# Mutating a nanobody against a putative Marinobacter porin

The surface covered by the nanobody comprised two helical stretches of the target, a putative porin from Marinobacter, together with a short strand and nearby loops. It mixed hydrophobic side chains with charges of both signs. All structures and binding outcomes here were computed predictions, and none was measured.

Target sequence, possibly a single domain: MTEFLDQQQEEREARQAANAKAEQKAEKQAEQCKKLRARLKFLASVSTFYNINAQGERVYVNEAENAQIREDFREKVRKTCGNP

Starting nanobody: DVQLVESGGGSVQAGGSLRLSCAASGKNFRYYAMGWFRQAPGKEREGVAAGSSRAGSTYYADSVKGRFTVSLDNAENTVYLQMNSLKPEDTALYYCAASVVFSDDYLKPEYMDYWGQGTQVTVSS

Backbone model:
């Protein structure tokens, strides 16, 4: 009799822990996705990406590189956040 | 998509050396600025070293200058961190990261777009 009640309690506690963990994960993902979508919007406002060399000059990526960088980031947002 | 995987962490005595590796997936590793970051217990994540093979530039935190060297291997799609003269205060979880926006502030974690899982470095007295 006691073993049956203990088993039901353990199953309920395991289910509650799994639900709490799932809720916490969902909250972290939602916050991450808010940041990623804001970043995506910012990157769309930049026409061509570049780096700064030791002389303070901009070294731009070429057209193909620029497109690939944008596609990689779109894929990251899609994989992490799904479609809206 | 860009995926970063660190390796080479471990335990070493003070004064020793370690070499960390970060393998990047895909063909576009050289398009990004790459950086190494670390987080010690109870501290904020901080930039250690960064570089861009396209711009031929490297940057270091003052605390590691002269001891750490970042290098980039485009053929292997891998970035390395050579850590010499290690001190107990270098103990941390070390992360590889990449940034899409190529600014001169590569040592700030908030500007990084892609992160690895981290590799532990422990330096004993």
């Amino acid at each position: 009799m006691t073993e049956f009640l203990d088993q039901q309690q353990e199953e309920r506690e395991a289910r509650q822990a799994a639900n709490a963990k799932a809720e916490q994960k969902a909250e972290k993902q939602a916050e991450q996705c808010k940041k990623l979508r804001a970043r995506l919007k910012f990157l769309a406002s930049v026409s061509t990406f570049y780096n700064i060399n030791a002389q303070g000059e901009r070294v731009y990526v070429n057209e193909a590189e620029n497109a690939q960088i944008r596609e990689d980031f779109r894929e990251k947002v899609r994989k992490t956040c799904g479609n809206p | 998509d860009v995926q970063l995987v660190e390796s080479g962490g471990g335990s070493v005595q003070a004064g020793g050396s370690l070499r960390l590796s970060c393998a990047a997936s895909g063909k576009n590793f050289r398009y990004y600025a790459m950086g190494w970051f670390r987080q010690a217990p109870g501290k904020e994540r901080e930039g250690v070293a960064a570089g861009s093979s396209r711009a031929g530039s490297t940057y270091y935190a003052d605390s590691v200058k002269g001891r750490f060297t970042v290098s980039l291997d485009n053929a292997e799609n891998t970035v390395y961190l050579q850590m010499n003269s290690l001190k107990p205060e270098d103990t941390a979880l070390y992360y590889c990261a990449a940034s899409v926006v190529f600014s001169d502030d590569y040592l700030k974690p908030e500007y990084m777009d892609y992160w690895g899982q981290g590799t532990q470095v422990t330096v004993s007295s």

Numbering runs sequentially along each chain, not by an antibody scheme. Residues belong to the binder unless identified as the target's.

In the starting model, which served as the first baseline, CDR1 lay against target Glu65, Gln68, Ile69 and Asp72, while CDR2 met the strand around target Asn51. In CDR3, Val100 rested on target Leu43, Phe49 and Ile69, and Asp113 paired with target Arg39.

## Trial 1

The binder with Tyr32Asp/Tyr114Asp was predicted to underperform the baseline by a wide margin. Tyr32 in CDR1 had contacted target Ile69 and hydrogen-bonded to target Asp72. Tyr114 in CDR3 had bonded to the backbone of target Phe73 and leaned on target Lys76. The variant could not be placed reliably. Lost aromatic packing or repulsion from target Asp72 may have contributed.

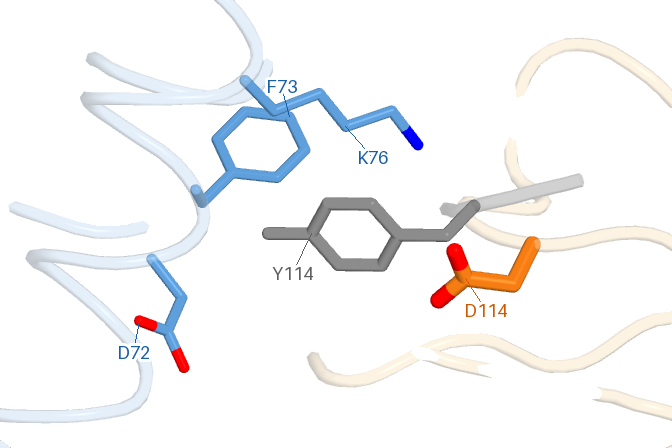
Tyr114Asp near target Asp72, Phe73 and Lys76, with the old side chain gray, the new one orange and target residues blue. Dashes in these pictures mark polar contacts in a single prediction; some don't hold up in repeat predictions, and the text doesn't count them.

## Trial 2

Relative to the baseline, Phe102Val/Tyr111Arg made the predicted interaction stronger, and both CDR3 mutations were kept. Phe102 had rested on target Asn51, whereas the smaller valine only grazed the strand. Position 111 stayed in marginal contact with target Arg39, and Val2 left target Asp72. These contacts did not explain the gain.

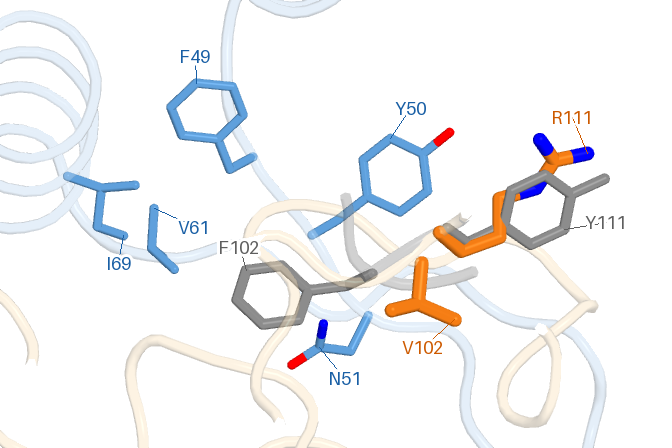
Phe102Val/Tyr111Arg with target Phe49, Tyr50, Asn51, Val61 and Ile69.

## Trial 3

Tyr32Pro was expected to strengthen binding, and it joined the baseline. The tyrosine's contacts with target Ile69 and Asp72 gave way to proline against target Asn51, and the binder shifted. Tyr31 left target Glu65 and Ile69, and Ser52 lost its hydrogen bond, but Phe29 settled onto target Phe49 and Val61, and Val2 regained target Asp72. Proline restricts the backbone and may have favored a CDR1 shape that buried Phe29.

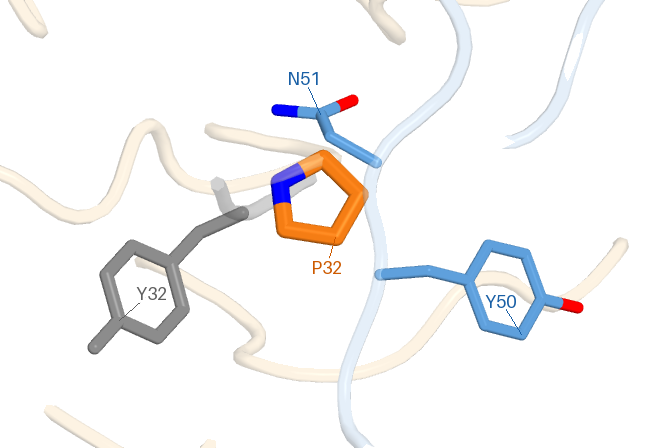
Tyr32Pro beside target Tyr50 and Asn51, with the old binder laid onto the new pose.

## Trial 4

The binder with Tyr31His/Asp113Tyr fell far short of the baseline in predicted binding. Tyr31 in CDR1 had only brushed target Asn51, while Asp113 had a salt bridge to target Arg39, packing with target Phe73 and a backbone hydrogen bond to target Lys76. No dependable complex emerged. Losing the charge pair was a plausible cause, though either mutation could have been responsible.

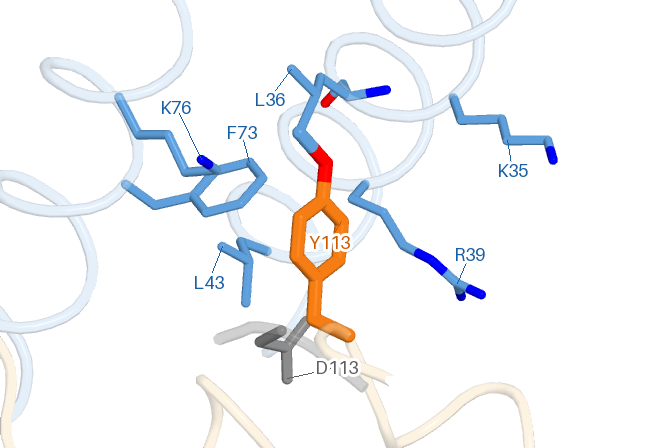
Asp113Tyr among target Lys35, Arg39, Phe73 and Lys76.

## Trial 5

Compared with the baseline, Ser53Leu made the modelled interaction much weaker. Ser53 in CDR2 had hydrogen-bonded to target Asn51 and the backbone of target Ile52, and the variant had no well-defined binding position. Leucine lacks a hydroxyl and was probably too bulky for this polar spot.

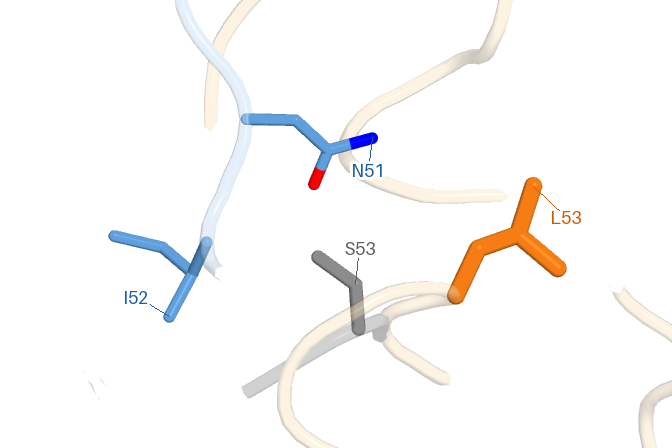
Ser53Leu near target Asn51 and Ile52, with the variant laid onto the earlier pose.

## Trial 6

The prediction was that Tyr31Leu greatly weakened binding. Tyr31 had made only glancing contact with target Asn51, yet with leucine the binder could not be positioned with confidence. So light a contact did not account for the loss.

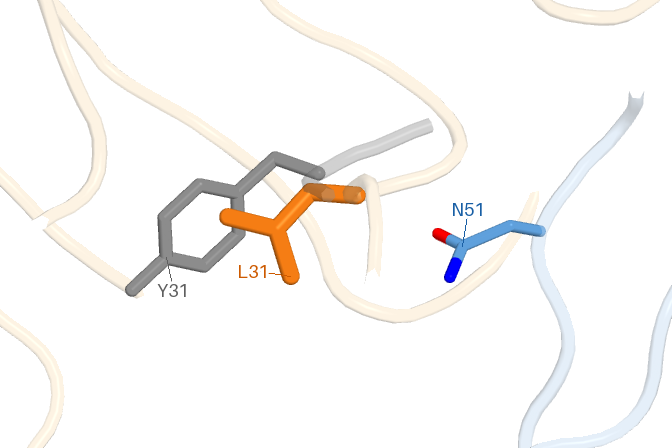
Tyr31Leu beside target Asn51.

## Trial 7

The binder with Tyr31Lys was computed to trail the baseline badly. A flexible, charged chain replaced the ring that had skimmed target Asn51, leaving no trustworthy arrangement. Since hydrophobic leucine had also fared poorly, the tyrosine may have been supporting the shape of CDR1.

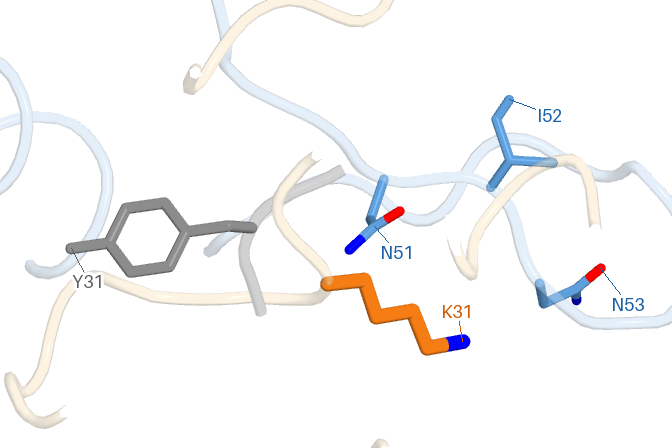
Tyr31Lys near target Asn51, Ile52 and Asn53, with the variant laid onto the earlier pose.

## Trial 8

Against the baseline, Phe29Ala made the predicted interaction far weaker. Phe29 in CDR1 had nestled among target Phe49, Val61, Glu65 and Ile69, with its backbone hydrogen-bonded to that glutamate. The variant found no convincing placement, presumably because a methyl group could not cover this largely hydrophobic patch.

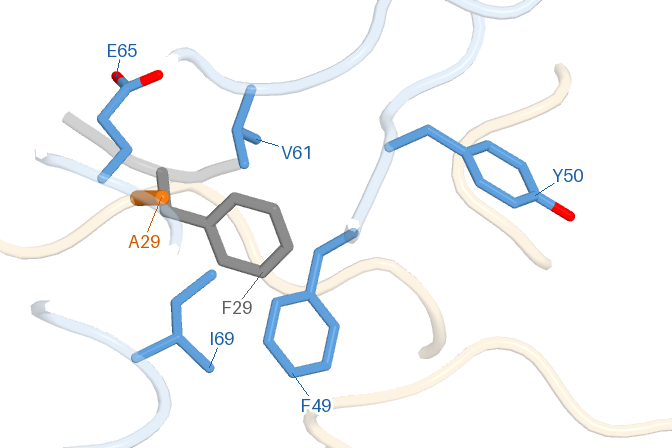
Phe29Ala among target Phe49, Tyr50, Val61, Glu65 and Ile69.

## Trial 9

Lys27His/Asp113Asn was expected to weaken binding severely. Lys27 in CDR1 had no stable partner, and histidine only grazed target Gln68, Ile69 and Asp72. Asn113 stayed against target Phe73 but offered target Arg39 a hydrogen bond in place of the salt bridge. The binder shifted, losing hydrogen bonds from Phe29 to target Glu65 and from Asn74 to target Asn51, plus Val101's packing with target Phe42. This suggested that the charge at 113 mattered, although its effect was not isolated.

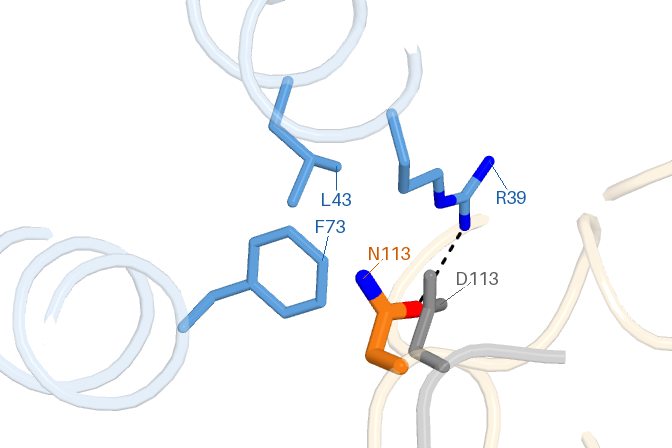
Asp113Asn with target Arg39, Leu43 and Phe73.

## Trial 10

The binder with Val102Tyr/Glu110Asp was predicted to outbind the baseline, and it became the new one. In CDR3, Val102 had come to lie against target Tyr50 and Ile52. Tyrosine kept both, added target Asn51 and hydrogen-bonded to the backbone of target Ile52. Glu110 had scarcely reached target Arg39, whereas the shorter aspartate formed a salt bridge with target Lys35. Arg54 also gained contact with target Ile52, while Phe29 lost its backbone bond. Fuller coverage of the strand, the new charge pair or both could have helped.

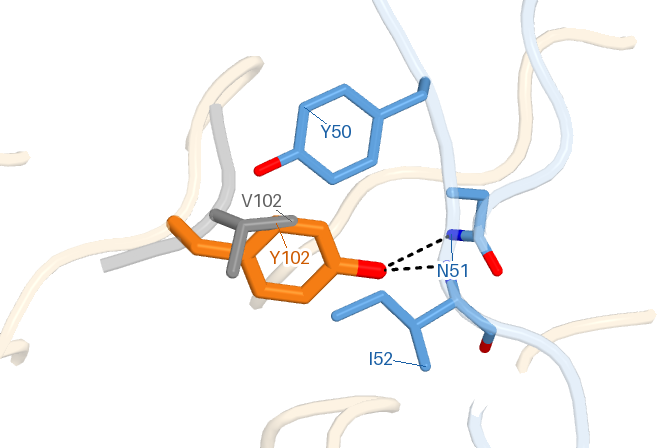
Val102Tyr beside target Tyr50, Asn51 and Ile52.

## Trial 11

Relative to the baseline, Asn28Thr made the modelled interaction neither stronger nor weaker, and it was not kept. Asn28 in CDR1 had no lasting target contact, and threonine only brushed target Glu65, apparently too lightly to matter.

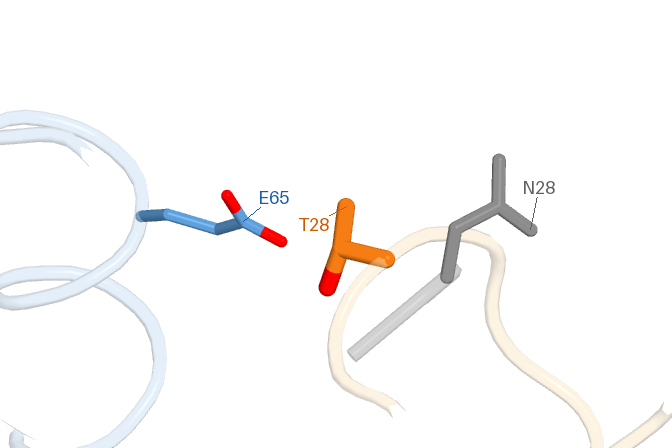
Asn28Thr near target Glu65.

## Trial 12

The prediction was that Lys108Ser left binding about unchanged, so the baseline stood. Neither side chain at this CDR3 position engaged the target steadily, which probably made the charge dispensable.

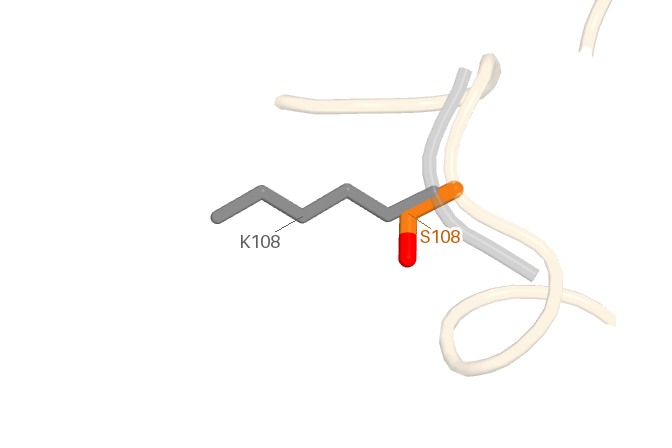
Lys108Ser, with no target residue close enough to draw.

## Trial 13

The binder with Tyr31Ser greatly underperformed the baseline in computed binding. The faint contact with target Asn51 gave way to an unresolved complex. A small hydroxyl-bearing residue was no substitute, again suggesting a structural role for the tyrosine.

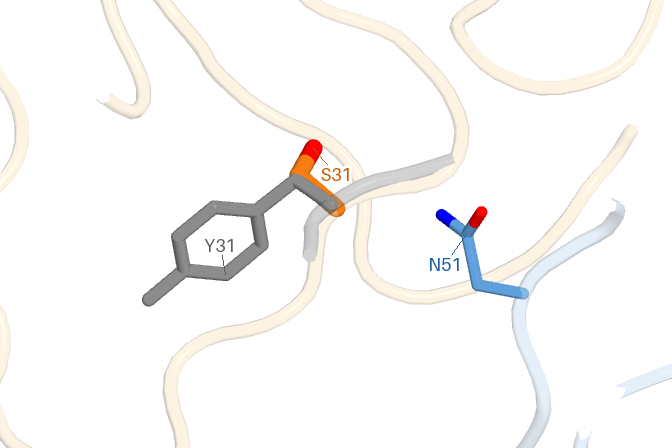
Tyr31Ser near target Asn51, with the variant laid onto the earlier pose.

## Trial 14

Asn28Thr/Ser57Glu left the predicted interaction about as strong as the baseline's, and neither mutation was retained. Unlike the asparagine, Thr28 hydrogen-bonded to target Glu65, and Phe29 recovered its backbone bond there, but Ser53 lost its bond to target Asn51. Position 57 in CDR2 had no steady partner before or after. The gains and the loss may have cancelled.

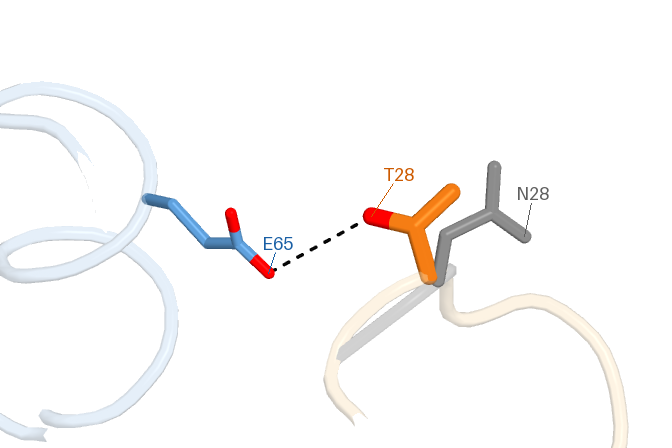
Asn28Thr beside target Glu65.

## Trial 15

Asn28Thr/Lys108Ser was expected to leave binding essentially unchanged, and it was set aside. Thr28 and the Phe29 backbone both gained hydrogen bonds to target Glu65, while position 108 remained unengaged. Such bonds may have done little more than replace those the glutamate would make with water.

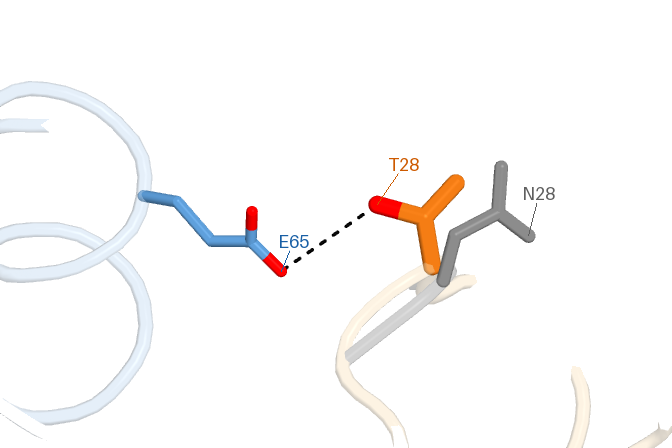
Asn28Thr with target Glu65.

## Trial 16

The binder with Tyr102Arg was predicted to fall far below the baseline. Arginine still touched target Ile52 but lost the hydrogen bond to its backbone and the packing with target Tyr50 and Asn51. The links from Asn74 to target Asn51 and from Asp110 to target Lys35 also disappeared. A flexible cation seemed to fit the strand less well than an uncharged packing group.

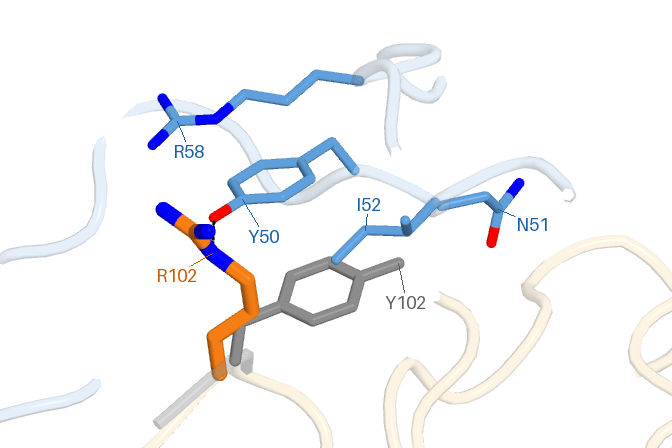
Tyr102Arg among target Tyr50, Asn51, Ile52 and Arg58.

## Trial 17

Asn28Thr/Ser99Ala made the computed interaction neither stronger nor weaker, and the baseline held. Thr28 again gained a hydrogen bond to target Glu65, while alanine removed the slight contact between Ser99 in CDR3 and target Arg39. Both positions appeared peripheral.

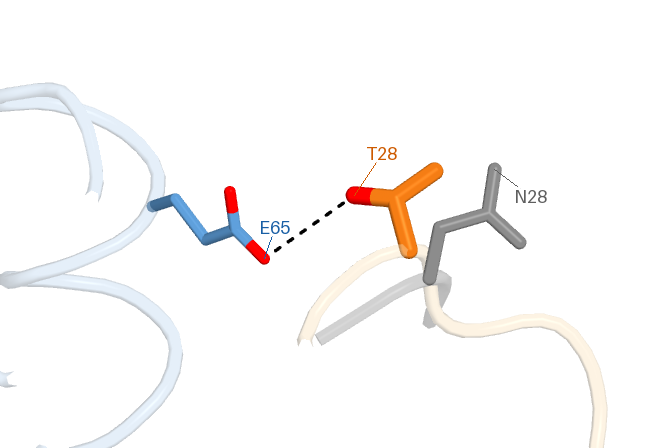
Asn28Thr next to target Glu65.

## Trial 18

The prediction was that Pro32Tyr/Arg111Tyr, which restored two starting residues, sharply weakened binding. Pro32 had lightly touched target Tyr50 and Asn51, whereas Tyr32 returned to target Ile69 and Asp72. Tyr111 only grazed target Arg39, to which Arg111 had made a backbone hydrogen bond. The binder shifted, bringing Lys27 and Tyr31 onto the target helix but pulling Phe29 off target Phe49, Tyr50 and Val61. Burying Phe29 was probably worth more than the contacts gained.

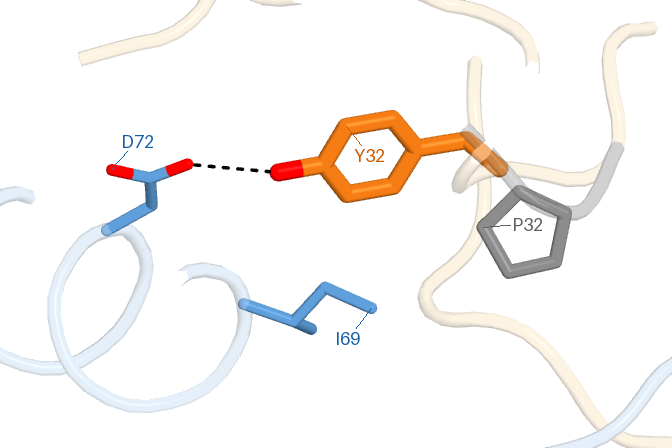
Pro32Tyr near target Ile69 and Asp72, with the old binder laid onto the new pose.

## Trial 19

The binder with Arg54Ser/Asp113Thr was predicted to lag far behind the baseline, which stayed in place. Arg54 in CDR2 had rested on target Ile52, while Asp113 had paired with target Arg39 and contacted target Phe73 and Lys76. The variant could not be modelled reliably on the target. Loss of the salt bridge was again a plausible cause, though the two mutations' effects could not be separated.

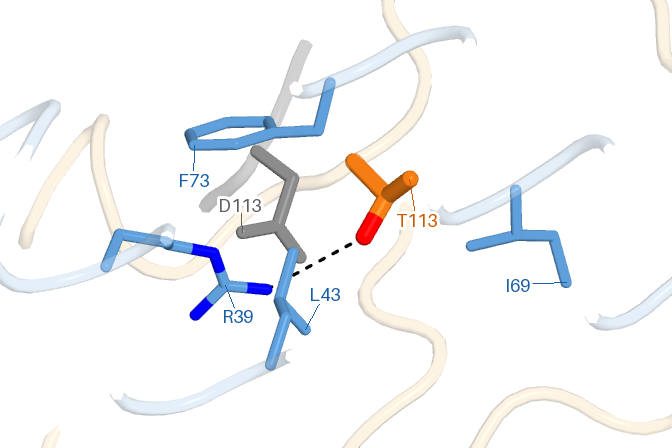
Asp113Thr among target Arg39, Leu43, Ile69 and Phe73.

## The best design

The best design came from trial 10 and carried Tyr32Pro/Phe102Tyr/Glu110Asp/Tyr111Arg relative to the start. Its predicted binding was far better than the starting nanobody's, with moderate confidence in the modelled interface.

Final sequence: DVQLVESGGGSVQAGGSLRLSCAASGKNFRYPAMGWFRQAPGKEREGVAAGSSRAGSTYYADSVKGRFTVSLDNAENTVYLQMNSLKPEDTALYYCAASVVYSDDYLKPDRMDYWGQGTQVTVSS

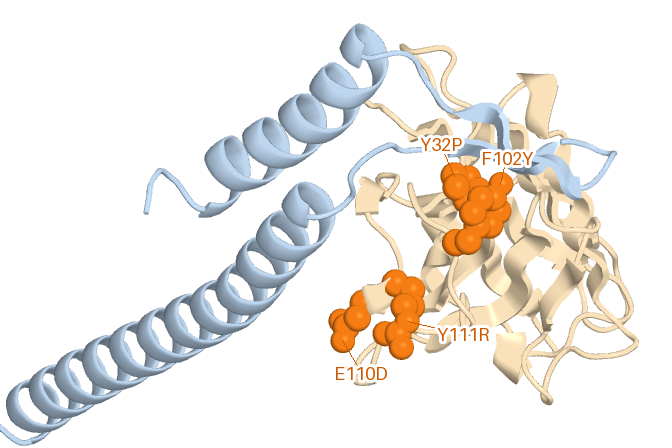
The whole final complex, with the target pale blue, the binder pale orange and side chains that differ from the start as orange spheres.

## What this target wants from a binder

The predictions favored hydrophobic cover around target Phe49 and Ile69, supplied by the large ring of Phe29 alongside Val100 and Val101. Proline at 32 appeared to enable that arrangement. Along the target strand from Tyr50 to Ile52, they favored a small hydrogen-bonding serine at 53 and a tyrosine at 102 that could both pack and bond.

On the helices, the preferred design set acidic Asp110 and Asp113 against target Lys35 and Arg39, with Arg111 bonding through its backbone and aromatic Tyr114 on target Phe73 and Lys76. These positions were never mutated alone, so their individual worth remained uncertain.

The predictions argued against shrinking Phe29, putting a bulky hydrophobe at 53, placing arginine at 102 and, more tentatively, neutralizing Asp113. They also disfavored every replacement tried for Tyr31, showing that a residue with little contact is not necessarily free to change. The mutations tried at 28, 57, 99 and 108 brought no predicted benefit, even where they added hydrogen bonds.